# Designing a minibinder against an MGMT family protein

A tryptophan, set beside a second one in a loop, is the landmark of this site on an MGMT family protein from Neisseriales. Nearby, a helical stretch mixes hydrophobic and acidic side chains.

Target sequence: MVSAATIKEAVYLVVAAIPSGHVMTYGDIAAMAGWPGRARMVGQLLGSLPEDTQLPWWRVVNAGRTISRRGLTGHDDLQRLILVEEGVTFETNHKIPLRYFYRPASVG

Starting binder, 72 residues: NREEEEEEFVREFVRIIREIRRLDDDDDEEFERLLRELERLLRFLERNPRFRRYQIPAERAYERVKRRFERR

Every structure and binding outcome here comes from a computed prediction of the interface, and none is measured. Mutations are always in the binder, and each design is built on and compared with the best so far, called the reference.

## 1. I17L

Ile17 lies in helix 1 of the starting binder, which has no reliable placement on the target. The predicted effect of I17L is highly favorable for binding. Leu17 rests against target Leu81 and Glu85, so leucine's branching may fit this surface better. This design becomes the reference.

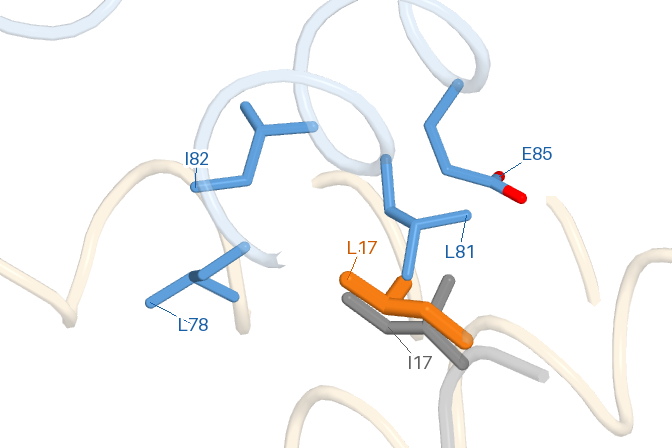
I17L near target Leu78, Leu81, Ile82 and Glu85, with the old side chain gray, the new orange and target residues blue. Each close-up shows one of several predicted models, with close polar atoms joined by dashes; the text counts only contacts that most of the models share.

## 2. L17W

L17W enlarges the leucine that meets target Leu81 and Glu85. Compared with the reference, this binder shows a large loss of predicted affinity. Trp17 also reaches target Leu78 and Ile82, but binder Arg18, Arg21 and Arg64 lose contacts, suggesting that the ring displaces them.

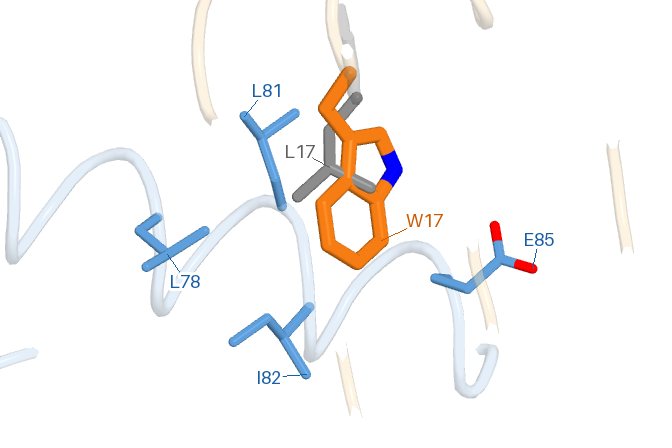
L17W with target Leu78, Leu81, Ile82 and Glu85.

## 3. E7M

Binder Glu7, in helix 1, only grazes target Thr73. Modelled binding after E7M is much weaker. The binder has no dependable placement, which so faint a contact does not explain.

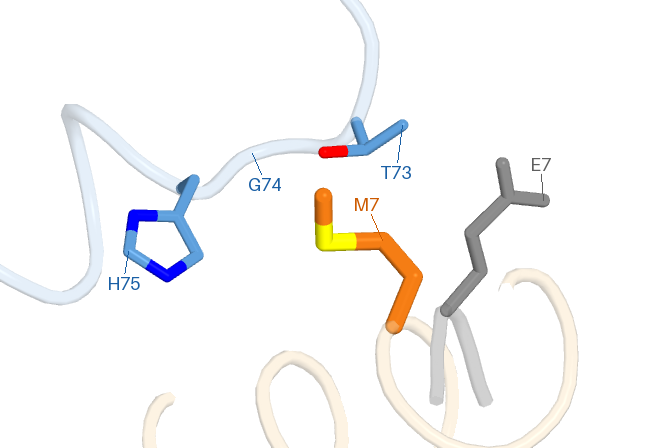
E7M overlaid on the reference pose, with target Thr73, Gly74 and His75.

## 4. L17N, R50H and F51R

Binder Leu17 meets target Leu81 and Glu85, while in helix 3 Arg50 lies against target Glu51 and Phe51 brushes it. Next to the reference, the L17N, R50H, F51R variant is predicted to bind far worse. No clear pose emerges. A polar residue facing target Leu81 may contribute, but the effects cannot be separated.

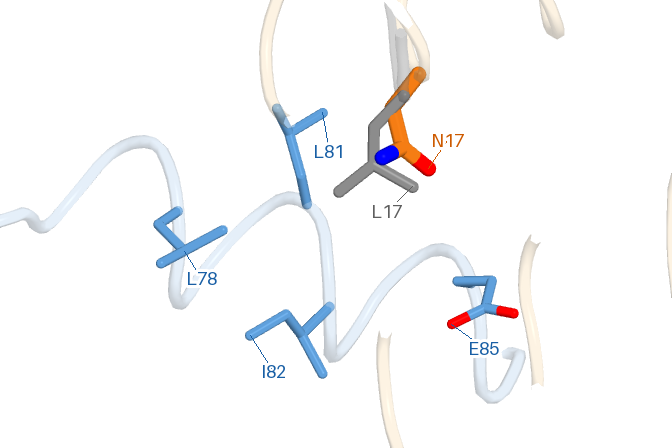
L17N with target Leu78, Leu81, Ile82 and Glu85.

## 5. E7S

E7S shortens the glutamate that skims target Thr73. Binding is expected to decrease relative to the reference. Ser7 just reaches target Leu72. Since methionine also fares worse, the charge may matter in a way the contacts do not reveal.

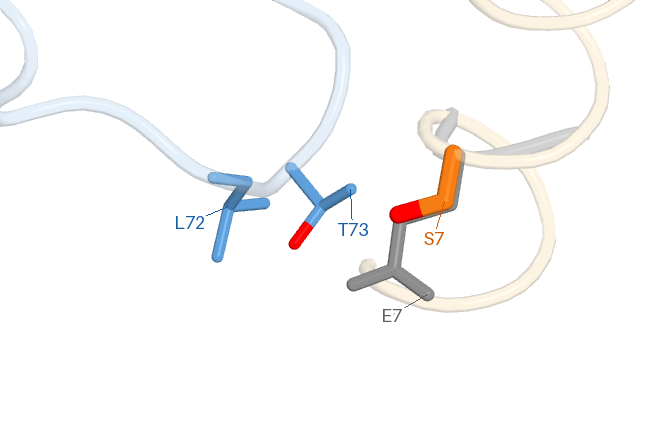
E7S with target Leu72 and Thr73.

## 6. R50F

R50F replaces the arginine lying against target Glu51. The predicted outcome is a large loss of affinity. The pose becomes uncertain, perhaps because a rigid aromatic ring suits this acidic loop poorly.

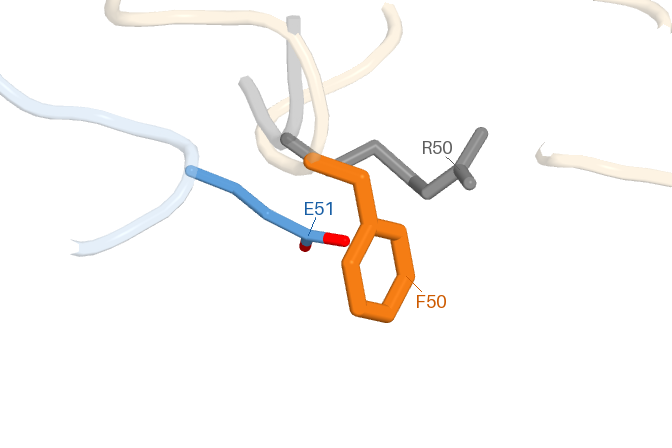
R50F overlaid on the reference pose, with target Glu51.

## 7. R18A

Binder Arg18, in helix 1, forms a salt bridge with target Asp77 and leans on Leu81. The computed effect of R18A is unfavorable for binding. Alanine loses the bridge and scarcely reaches target Leu81, which probably accounts for the cost.

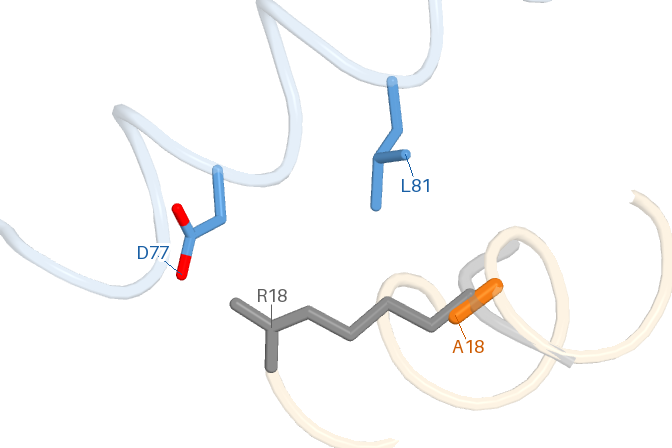
R18A with target Asp77 and Leu81.

## 8. P57E

Binder Pro57, in helix 3, nestles against target Trp58 and Ile82. Compared with the reference, P57E brings a steep loss of predicted affinity. No reliable pose remains, plausibly because burying a carboxylate against nonpolar groups is costly.

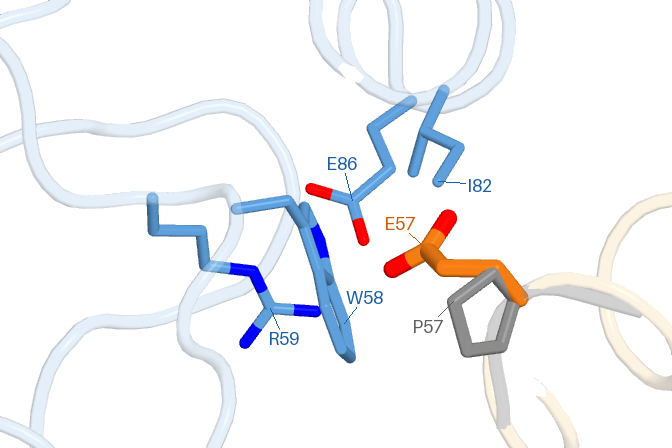
P57E overlaid on the reference pose, with target Trp58, Arg59, Ile82 and Glu86.

## 9. Y54D

Binder Tyr54, in helix 3, sits against target Trp57 and Leu78 and hydrogen-bonds to His75. Predicted binding after Y54D is far weaker. The binder cannot be placed with confidence, and aspartate is probably too short and polar to replace the ring.

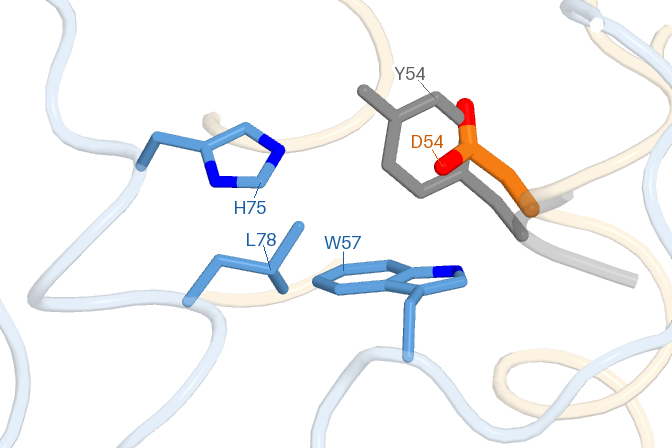
Y54D overlaid on the reference pose, with target Trp57, His75 and Leu78.

## 10. Y54E

Y54E puts a longer acid where tyrosine meets target Trp57, His75 and Leu78. Next to the reference, this variant is modelled to bind much worse. The pose is again unresolved, suggesting that added reach cannot replace aromatic packing.

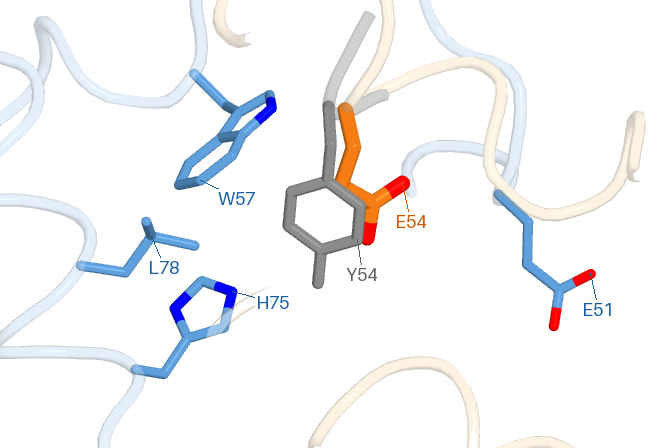
Y54E overlaid on the reference pose, with target Glu51, Trp57, His75 and Leu78.

## 11. L17S, R21Y and P57Y

In binder helix 1, Leu17 meets target Leu81 and Glu85, and Arg21 meets target Val84. Binder Pro57 contacts target Trp58 and Ile82. With L17S, R21Y and P57Y together, binding is expected to fall sharply. No convincing complex emerges. Lost packing or crowding could be responsible, but no single mutation can be blamed.

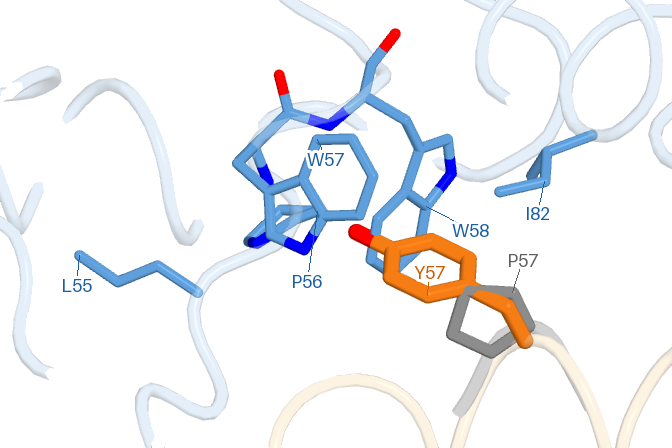
P57Y overlaid on the reference pose, with target Leu55, Pro56, Trp57, Trp58 and Ile82.

## 12. R64F

Binder Arg64, in helix 3, holds target Glu85 through packing, a salt bridge and a hydrogen bond to its backbone. For R64F, the prediction is a large loss of affinity. Phe64 only brushes that glutamate, and binder Leu17 loses its packing there too. The missing polar bonds are the likely cause.

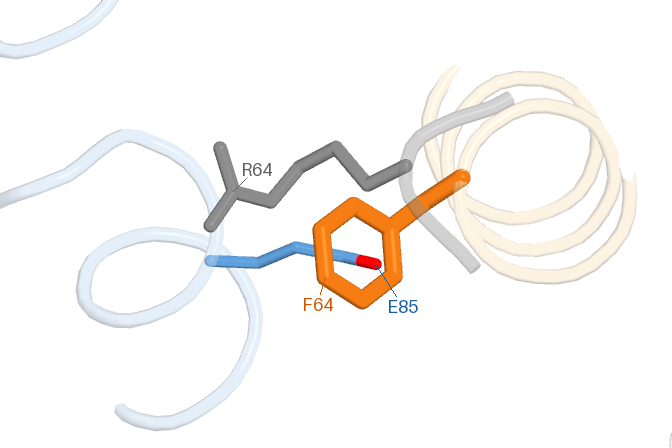
R64F with target Glu85.

## 13. Y54W

Y54W enlarges the residue that touches target Trp57 and Leu78 and hydrogen-bonds to His75. The predicted effect is strongly unfavorable. Trp54 extends its packing to target His75 and Ile82 but lacks the hydrogen bond. Although contacts appear elsewhere, binder Leu17, Arg18 and Arg21 lose some, suggesting a shifted interface.

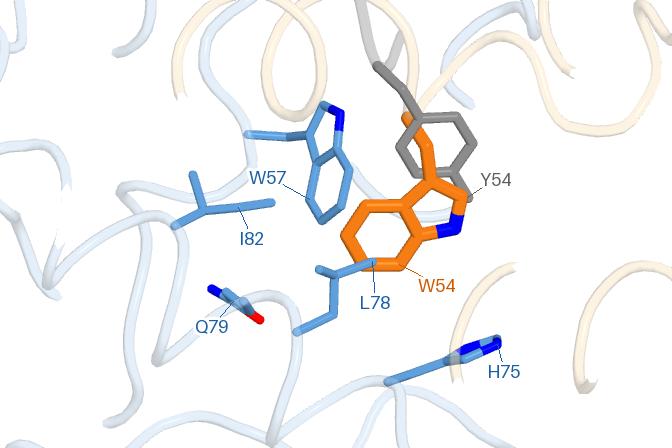
Y54W with target Trp57, His75, Leu78, Gln79 and Ile82.

## 14. Y54F

Y54F removes only the hydroxyl from the tyrosine bonded to target His75. Compared with the reference, this binder shows a large drop in computed affinity. Its placement becomes unreliable, which suggests that the hydroxyl is important even when the ring is kept.

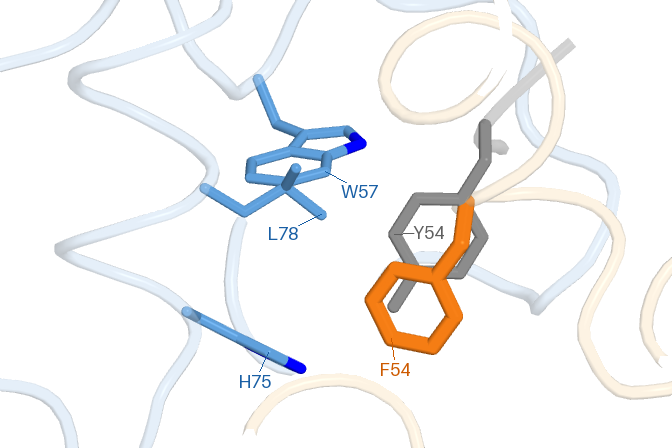
Y54F with target Trp57, His75 and Leu78.

## 15. I56M

Binder Ile56, in helix 3, lies on target Trp58. Predicted binding after I56M is about the same. Methionine keeps that contact, so either hydrophobic chain seems adequate. The reference retains Ile56.

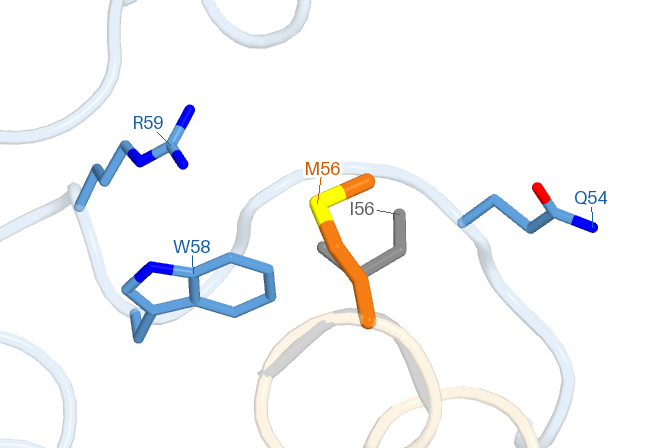
I56M with target Gln54, Trp58 and Arg59.

## 16. V14S

Binder Val14, in helix 1, presses against target Asp77, Leu78 and Leu81. Next to the reference, the V14S variant is predicted to bind better. Ser14 only skims those leucines, while binder Leu17 gains contact with target Ile82. The smaller residue may let the helix settle more snugly. V14S joins the reference.

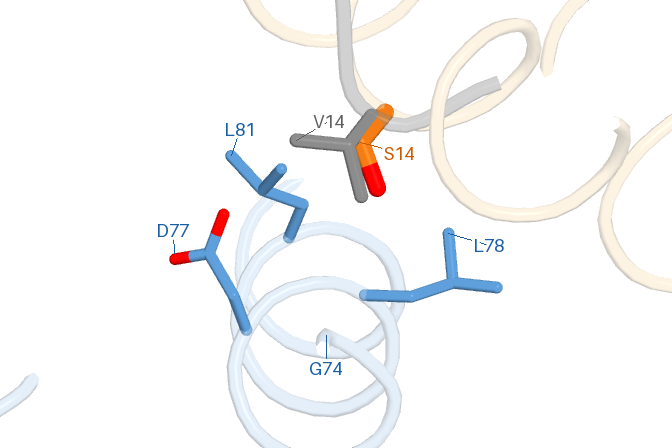
V14S with target Gly74, Asp77, Leu78 and Leu81.

## 17. R50M, R60Q and R64K

Binder Arg50 meets target Glu51, and binder Arg64 bonds to target Glu85. Between them in helix 3, Arg60 hydrogen-bonds to target Ser20 and pairs with Glu86, but lies near the like charge of target Arg59. With R50M, R60Q and R64K, binding is expected to stay roughly level.

Met50 grazes target Glu51, Gln60 hydrogen-bonds to target Arg59 and Glu86, and Lys64 preserves the bonds to target Glu85. The replacements appear tolerated together, but are not carried forward.

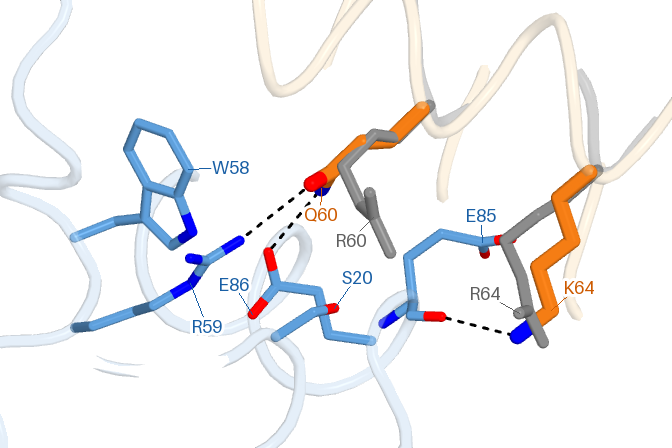
R60Q and R64K with target Ser20, Trp58, Arg59, Glu85 and Glu86.

## 18. R60Q

R60Q alone replaces the arginine beside target Ser20, Arg59 and Glu86. The predicted outcome is essentially no change in affinity. Gln60 again hydrogen-bonds to target Arg59 and Glu86, so relief of repulsion may offset the lost salt bridge. The reference stands.

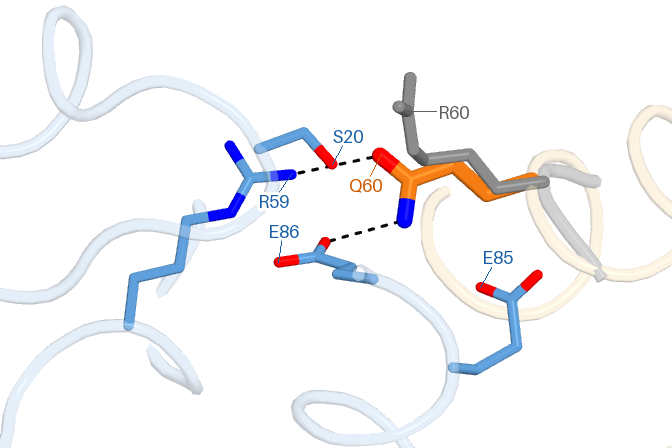
R60Q with target Ser20, Arg59, Glu85 and Glu86.

## 19. V10I, E12D and R60Q

In binder helix 1, Val10 contacts target Gly74, His75 and Leu78, while Glu12 has no lasting target partner. Binder Arg60 pairs with target Glu86. The predicted effect of V10I, E12D and R60Q together is favorable for binding.

Ile10 also reaches target Leu72, Asp12 still lacks a steady contact, and Gln60 repeats its hydrogen bonds. Since R60Q alone is neutral, the extra packing is a plausible explanation, though no design isolates V10I or E12D. All three mutations are kept.

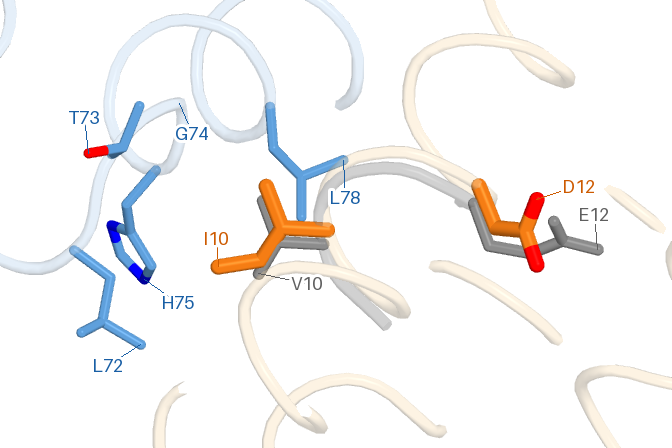
V10I and E12D with target Leu72, Thr73, Gly74, His75 and Leu78.

## What this target wants from a binder

Design 19 is the best overall. It carries V10I, E12D, V14S, I17L and R60Q, has a confidently modelled interface, and is predicted to bind far better than the start.

Final sequence: NREEEEEEFIRDFSRILREIRRLDDDDDEEFERLLRELERLLRFLERNPRFRRYQIPAEQAYERVKRRFERR

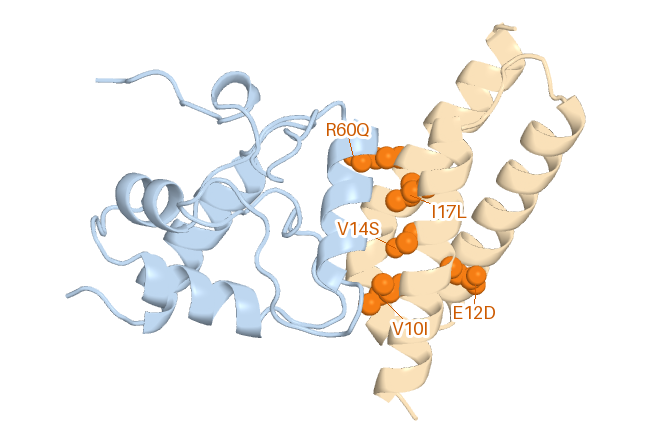
The final complex, with the target pale blue, the binder pale orange and side chains that differ from the start as orange spheres.

In binder helix 1, the predictions favor leucine at 17 against target Leu81, Ile82 and Glu85, a small serine at 14, and arginine at 18 to pair with target Asp77. Isoleucine at 10, reaching target Leu72, is supported only in combination.

In helix 3, they favor tyrosine at 54, which offers both a ring and a hydrogen bond to target His75, and proline at 57 against target Trp58 and Ile82. Position 64 appears to suit a positive side chain near target Glu85. There is more freedom at 56, which accepts isoleucine or methionine, and at 60, which accepts arginine or glutamine.

The predictions argue against tryptophan at binder positions 17 and 54, acids at 54 and 57, phenylalanine at 50, 54 and 64, and exchanging Glu7 for methionine or serine. They favor side chains that fit and preserve their neighbors' interactions over those that simply touch more of the target.